# Editing a nanobody against an NlpC/P60 domain-containing protein

The target is an NlpC/P60 domain-containing protein from Alphaproteobacteria, possibly a single domain of it: MSDTAQKVLAMAESWIGTPYRHQASLSGVGCDCLGLIRGIWRGLYGHEPELPPPYAPDWAERGGEDRLMAAAKRHFLTVPGMEEAQPGDLLLFRWRADAAAKHLGILAGPEHFIHAYEQAAVVRSALVPGWKRRIAGTFRFPDP

The starting nanobody, numbered sequentially like the target, is: EVQLVESGGGLVQAGGSLRLSCVASGIDISTDNMAWYRQPPGNERDWVATIGLYGTLYADSVKGRFTVSRDNAKNTLYLQMNSLEPEDTATYYCWDDNNDIWGQGTLVTVSS

Co-folded model of the target and the binder:
């Protein structure tokens, strides 16, 4: 596992327990699924990533552009699938095959990932078949 | 017209080398995630290598033998294949992940 992947995991684990809060990105205080990834990015690279446009909580459910996917492809290295994934990789999820990706998490092991779970907090969740089927993309944080 | 065109395939002896090219026209690939895939005869298409703006990834089966690169001035993706084995025999395709565009493929045959 690369040095970058170890740092990503360590940061994601340090955010566990951070309460869910839409558009927030402050460890221990509040974040949403994108806010977790933004926090890790700042910890790795020392600056904010290119931010997506302002969004409502349900923007991906209305259809239209797949904005999270496009941003991921701009800033991360695409991993071809879960067979090639490693802990520290970014997972994008969609609720339906025809919907845009709207949820994000960090692969923590073969059976677990860390994410900001709505109505809860940053948690480690089991990567059960329901979650696995919803994986829309897999990406790797570039080395600083 | 947008297209990716692979070239450089052919017949080569085991242990030999080939360099594949993928020339893009109608799009600028310089900042895209680009990939090489291959389809062995009678099998499914397998991932070989990815190059993005910030790095590269390789399938375990080719790591250390293949190198993906690109020349942005020529809008061209390359795959340098060394220490070729008969199991590398396949049609090789380039793919622009960002635009979901595939080339038509170039055949590589590695003889024992």
């Amino acid at each position: 596992m690369s040095d970058t992947a170890q740092k990503v995991l360590a940061m994601a684990e340090s955010w566990i327990g951070t309460p869910y809060r839409h558009q927030a990105s402050l460890s221990g205080v509040g974040c949403d699924c994108l806010g977790l990834i933004r926090g890790i990015w700042r910890g790795l690279y020392g600056h904010e990533p290119e931010l997506p446009p302002p969004y409502a909580p349900d923007w991906a459910e209305r259809g239209g552009e797949d904005r999270l996917m496009a941003a991921a492809k701009r800033h991360f290295l695409t991993v071809p699938g879960m067979e090639e994934a490693q802990p520290g990789d970014l997972l994008l999820f969609r609720w339906r095959a025809d919907a845009a990706a709207k949820h994000l998490g960090i692969l923590a092991g073969p059976e677990h990932f860390i994410h900001a779970y709505e109505q809860a907090a940053v948690v480690r969740s089991a990567l059960v078949p329901g979650w696995k089927r919803r994986i829309a993309g897999t990406f790797r944080f570039p080395d600083p | 017209e947008v297209q990716l065109v692979e070239s450089g395939g052919g017949l080569v002896q085991a242990g030999g080398s080939l360099r594949l090219s993928c020339v893009a026209s109608g799009i600028d690939i310089s900042t895209d995630n680009m990939a090489w895939y291959r389809q062995p005869p009678g099998n499914e298409r397998d991932w070989v290598a990815t190059i993005g703006l910030y790095g590269t990834l390789y399938a375990d089966s080719v790591k250390g033998r293949f190198t993906v690169s690109r020349d942005n001035a020529k809008n061209t993706l390359y795959l340098q294949m060394n220490s070729l084995e008969p199991e590398d025999t396949a049609t090789y395709y380039c793919w622009d992940d960002n635009n979901d565009i595939w080339g038509q493929g170039t055949l590589v045959t590695v003889s024992s």

All structures and effects described here are computed predictions, assessed at the binding interface rather than measured.

Round 1. The starting design is the parent, and its leucine 57 is changed to histidine and asparagine 98 to tyrosine. Leu57, in CDR2, lies against target Leu77, Val79 and Arg140, while Asn98, in CDR3, meets target Lys73. Binding is predicted to diminish sharply, and the parent stays. The model cannot place the variant reliably. Polar histidine may suit the largely hydrophobic patch poorly, although either edit could be responsible.

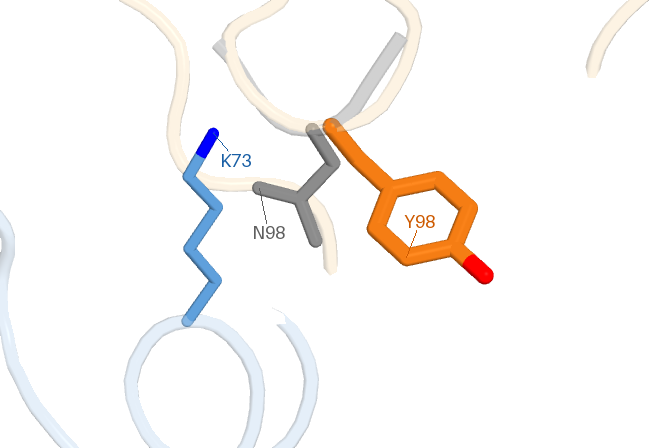
Asparagine 98 to tyrosine near target Lys73, overlaid on the parent's pose, with the old side chain gray, the new one orange and target residues blue. These views use one predicted model apiece and draw its polar contacts as dashes; the description keeps to bonds found in a majority of the models.

Round 2. The edits are asparagine 33 to phenylalanine and isoleucine 51 to valine. Asn33, in CDR1, hydrogen-bonds to the backbone of target Lys73, Phe76 and Thr78 and to the Thr78 side chain. Ile51, in CDR2, has no lasting contact. By the model, the variant is far less likely to bind, so neither edit is kept. No dependable pose emerges. Phenylalanine cannot replace the amide's hydrogen bonds, making it the likelier, though unproven, cause.

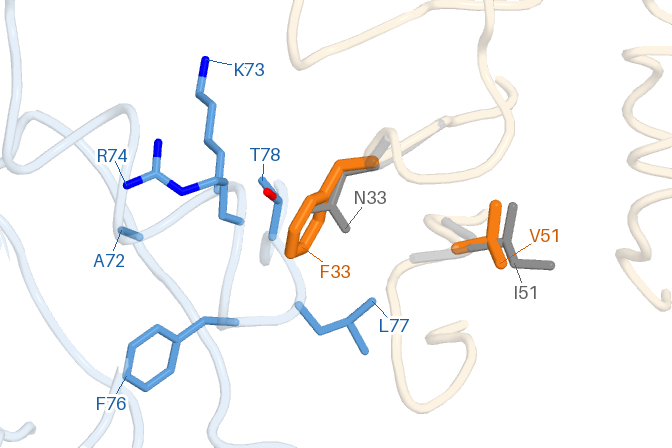
Asparagine 33 to phenylalanine and isoleucine 51 to valine, overlaid on the parent's pose near target Lys73, Phe76 and Thr78.

Round 3. The edit is threonine 31 to glycine, at a CDR1 position with no consistent hold on the target. The predicted effect is neutral, and the parent stands. Glycine makes no regular contact either, and binder Leu57 loses touch with target Arg140 at little apparent cost. The threonine side chain seems dispensable.

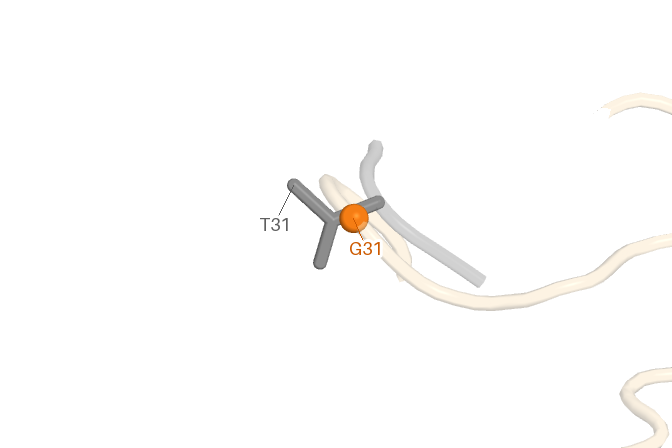
Threonine 31 to glycine, with no target residue close enough to be drawn.

Round 4. Two CDR2 residues change, tyrosine 54 to threonine and leucine 57 to asparagine. Tyr54 rests on target His75 and Pro142, and Leu57 on target Leu77, Val79 and Arg140. The variant is expected to be a much weaker binder and is set aside. Its placement is uncertain. Both edits trade nonpolar surface for a small polar group, and either could loosen the loop's hold.

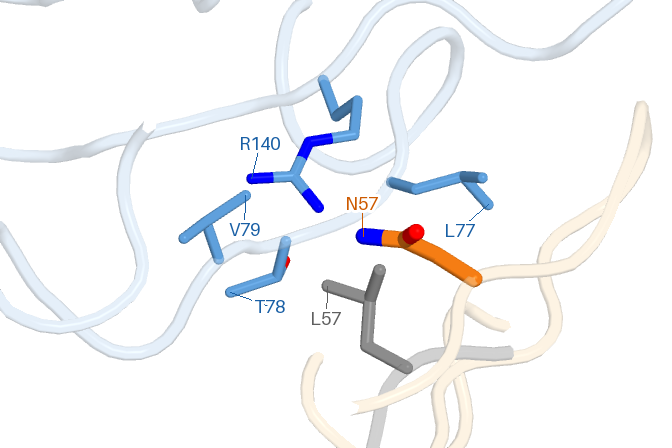
Leucine 57 to asparagine beside target Leu77, Thr78, Val79 and Arg140.

Round 5. The edits are aspartate 32 to tyrosine and asparagine 98 to leucine. Asp32, in CDR1, does not regularly reach the target, while Asn98 leans on target Lys73. The pair is predicted to boost binding, and the variant becomes the parent. Tyr32 lies against Lys73 and Arg74 in a target helix, Leu98 only grazes Lys73, and binder Tyr54 loses target His75. An aromatic ring suits the long hydrocarbon stems and positive tips of lysine and arginine, but this round cannot separate the two edits.

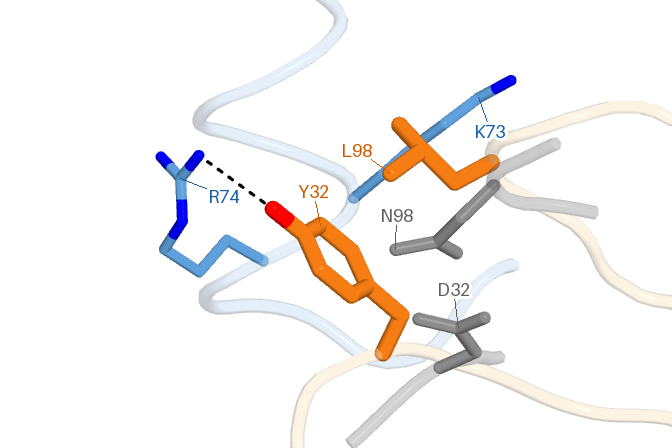
Aspartate 32 to tyrosine and asparagine 98 to leucine beside target Lys73 and Arg74.

Round 6. The single edit is leucine 57 to serine. In this parent, Leu57 contacts target Leu77 and Arg140. The predicted effect is strongly negative, and leucine is retained. The model finds no convincing arrangement for the complex. With nothing else changed, the loss traces to position 57, probably because serine is too small and polar to cover target Leu77.

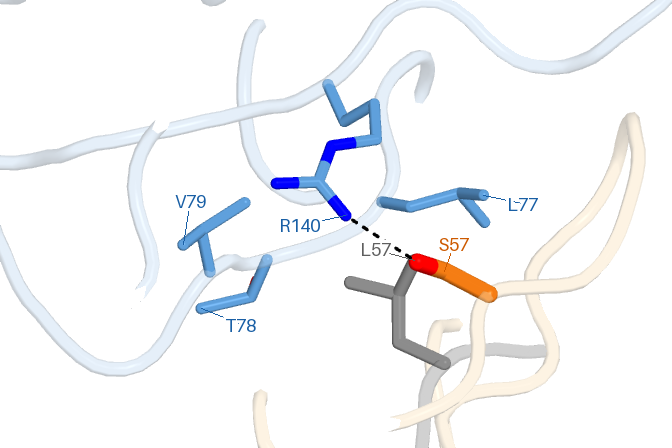
Leucine 57 to serine near target Leu77, Val79 and Arg140.

Round 7. The next edit is leucine 57 to valine, again at the contact with target Leu77 and Arg140. Predicted binding is essentially unchanged, and the parent remains. Valine preserves both contacts. Binder Thr50 picks up packing with target Leu77 and Thr78 and a hydrogen bond to the Thr78 backbone, as binder Asn33 gives up the same interactions. A smaller side chain appears acceptable here if it is still aliphatic.

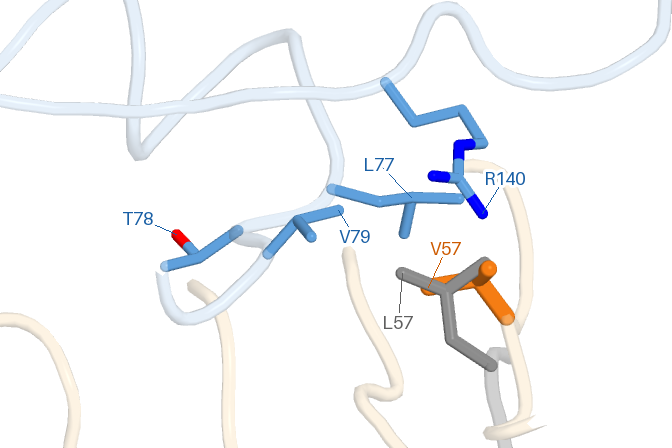
Leucine 57 to valine near target Leu77, Thr78 and Arg140.

Round 8. The edit is tyrosine 32 to leucine, replacing the ring that rests against target Lys73 and Arg74. The variant is expected to be a weaker binder and is not carried forward. Leu32 makes no sustained contact, and binder Leu98 settling against Lys73 does not make up the difference. Hydrophobicity alone seems insufficient at position 32.

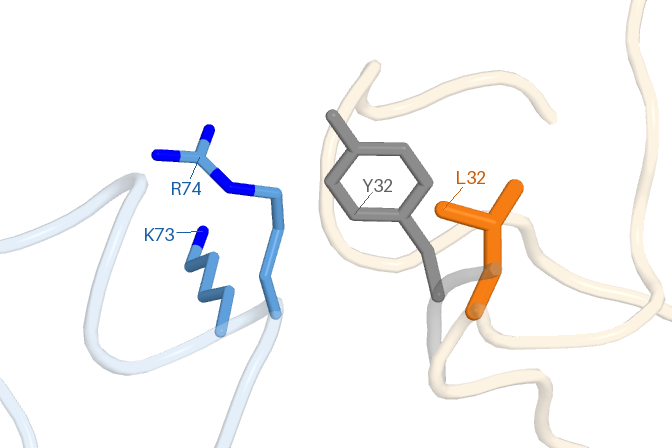
Tyrosine 32 to leucine beside target Lys73 and Arg74.

Round 9. The same contact with target Lys73 and Arg74 is altered by changing tyrosine 32 to asparagine. The model makes this variant less likely to bind, so tyrosine stays. Asn32 fails to engage the target, and binder Leu98 again meets Lys73. Since shorter polar and nonpolar residues both fall short, the ring's reach and flat face probably matter.

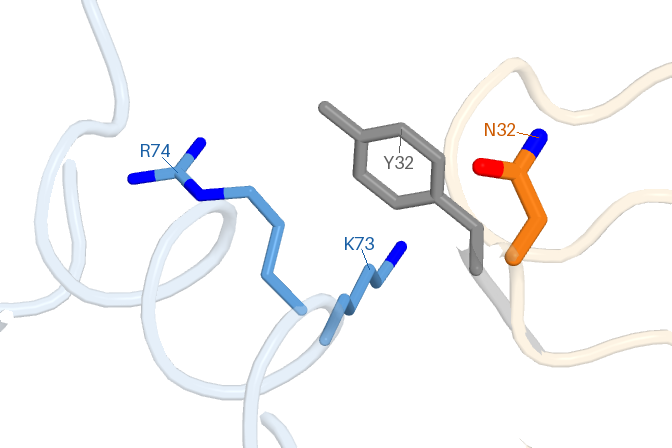
Tyrosine 32 to asparagine beside target Lys73 and Arg74.

Round 10. The edits are tyrosine 32 to leucine and glycine 52 to leucine. Tyr32 covers target Lys73 and Arg74, while Gly52, in CDR2, just brushes target Leu77. Together they are predicted to diminish binding greatly, and both are dropped. No trustworthy pose is found. The loss exceeds that from Leu32 alone, suggesting that a side chain at 52 crowds the interface or distorts the loop.

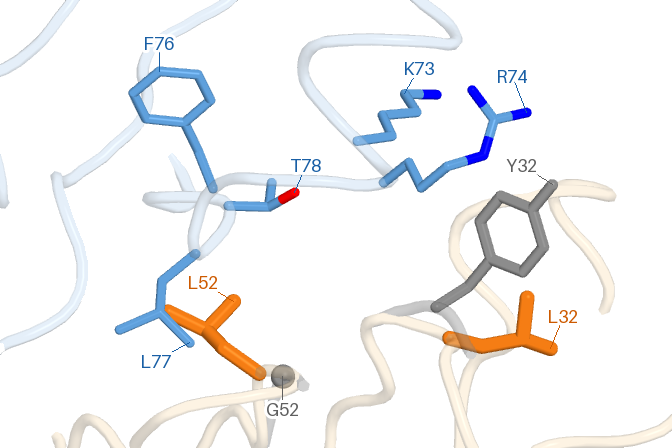
Glycine 52 to leucine and tyrosine 32 to leucine, overlaid on the parent's pose near target Lys73, Arg74 and Leu77.

Round 11. The edit is leucine 98 to glycine, removing a side chain that only skims target Lys73. The variant is about as likely to bind, by the model, and the parent is kept. Gly98 is similarly marginal at the interface. Together with rounds 8 and 9, this points to Tyr32 as the main source of the gain in round 5.

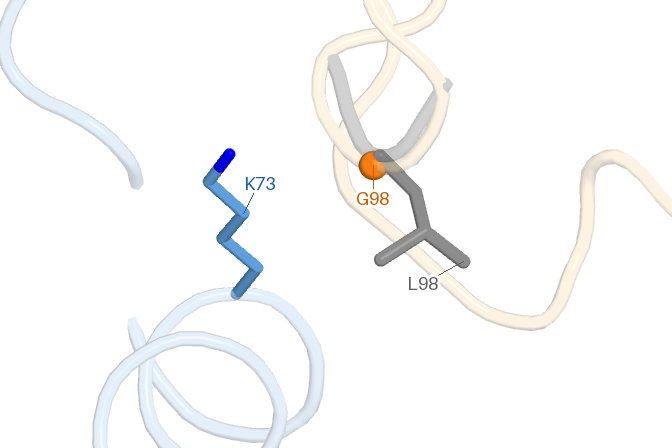
Leucine 98 to glycine beside target Lys73.

Round 12. The edits are threonine 31 to aspartate and aspartate 97 to asparagine. Thr31 lightly touches target Arg74. Asp97, in CDR3, nestles against target Lys73 and Thr78, with a salt bridge and a backbone hydrogen bond to the lysine and a hydrogen bond to the threonine. The expected result is a far weaker binder, which is discarded. The model cannot settle on a pose. Asparagine keeps aspartate's shape but lacks its charge, so the missing salt bridge is a plausible cause, though Asp31 may contribute.

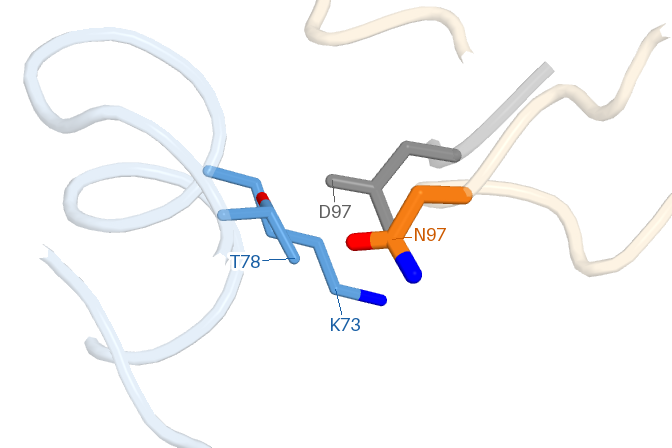
Aspartate 97 to asparagine beside target Lys73 and Thr78.

Round 13. The edit is tyrosine 54 to arginine, at the position resting on target Pro142. The predicted effect is positive, and this variant becomes the parent. Arg54 keeps the proline contact, while binder Asn33 loses its packing with target Thr78 and its hydrogen bond to that residue's backbone. These contacts do not explain the gain. Attraction to nearby target Asp143 is conceivable, but no salt bridge appears.

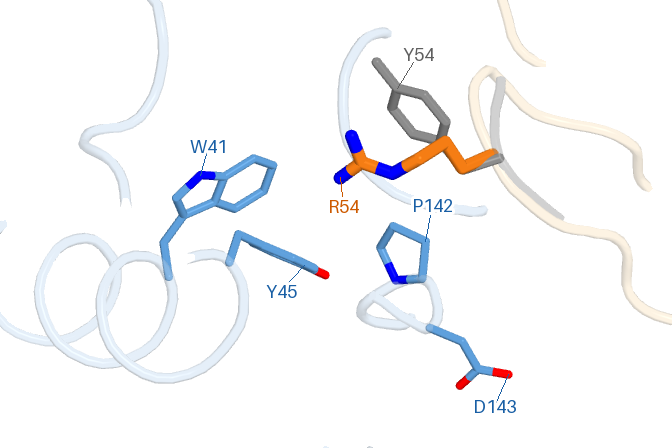
Tyrosine 54 to arginine near target Trp41, Tyr45, Pro142 and Asp143.

Round 14. The edits are threonine 31 to tyrosine and leucine 57 to phenylalanine. Thr31 grazes target Arg74, and Leu57 sits against target Leu77. The variant is much less likely to bind, by the model, and the parent holds. The nanobody shifts on the target. Tyr31 meets target Pro53, Tyr55 and Arg74, with a backbone hydrogen bond to Arg74, and Phe57 spreads over target Leu77 through Pro80. Binder Asn33 gains a backbone-to-backbone hydrogen bond with target Lys73. One or both rings may force a poorer overall fit despite the added contacts.

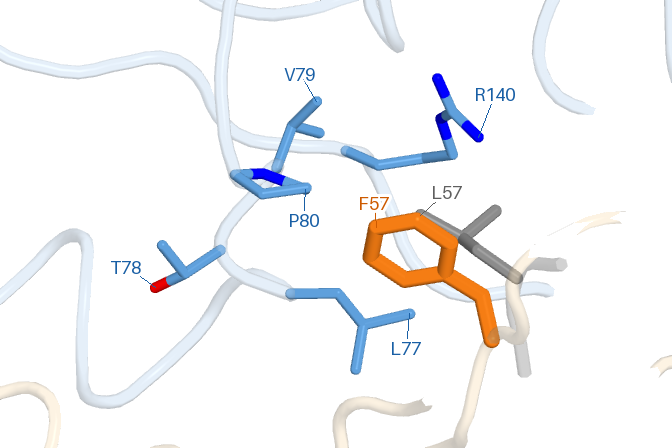
Leucine 57 to phenylalanine beside target Leu77, Thr78, Val79, Pro80 and Arg140.

Round 15. The edits are leucine 53 to phenylalanine and leucine 98 to arginine. Leu53, in CDR2, brushes target Arg74, and Leu98 in this parent lies against target Ala70 and Lys73. The variant is expected to be a stronger binder, and both edits are kept. Phe53 and Arg98 touch those same residues only faintly. However, binder Tyr32 regains contact with target Lys73, and binder Asn33 recovers the Thr78 interactions lost in round 13. The benefit may therefore be indirect, and neither edit can be credited alone.

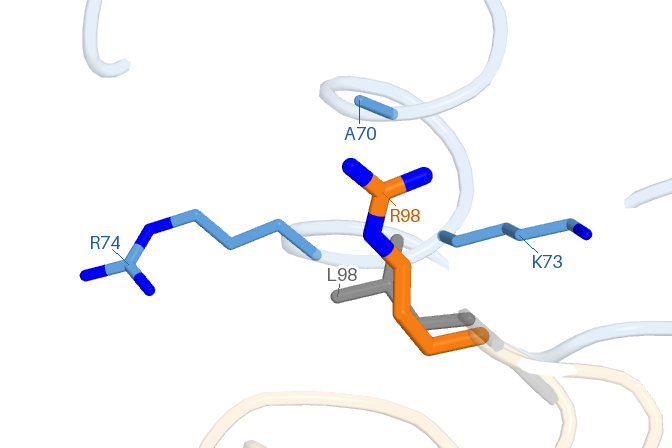
Leucine 98 to arginine near target Ala70, Lys73 and Arg74.

The round 15 design is the best overall, with a confidently modelled interface, and is predicted to bind far better than the start. It carries Tyr32, Phe53, Arg54 and Arg98: EVQLVESGGGLVQAGGSLRLSCVASGIDISTYNMAWYRQPPGNERDWVATIGFRGTLYADSVKGRFTVSRDNAKNTLYLQMNSLEPEDTATYYCWDDRNDIWGQGTLVTVSS

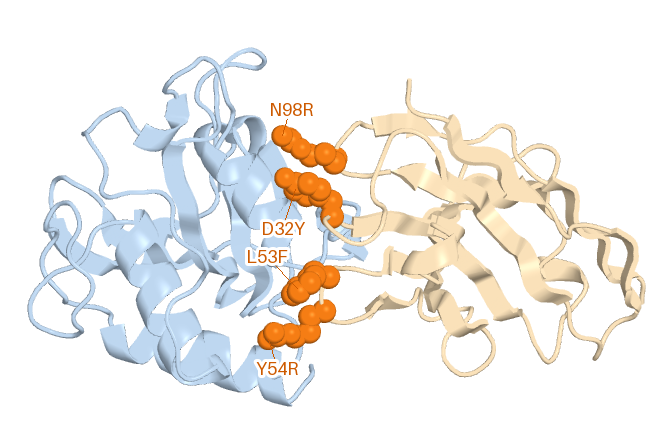
The final complex, with the target pale blue, the nanobody pale orange and the side chains that differ from the start as orange spheres.

The predictions favor a binder that grips the target's helical Lys73 and Arg74 and the loop that follows. On the nanobody, that means tyrosine at 32 against those basic residues, asparagine at 33 to hydrogen-bond with the target backbone and Thr78, and aspartate at 97 to pair with Lys73. Positions 33 and 97 change only alongside other edits, so their importance is inferred. Position 57 favors leucine or valine against target Leu77 and Arg140, and position 54 favors arginine over tyrosine at target Pro142. Framework Trp47, never edited, rests on target Pro80 and Glu84. Position 98 is permissive, with arginine there and phenylalanine at 53 favored as a pair.

The predictions argue against polar residues at 57 and shorter side chains at 32. Less certainly, they also disfavor bulk at 52, loss of the amide at 33 or the charge at 97, and aromatic rings at 31 and 57 together.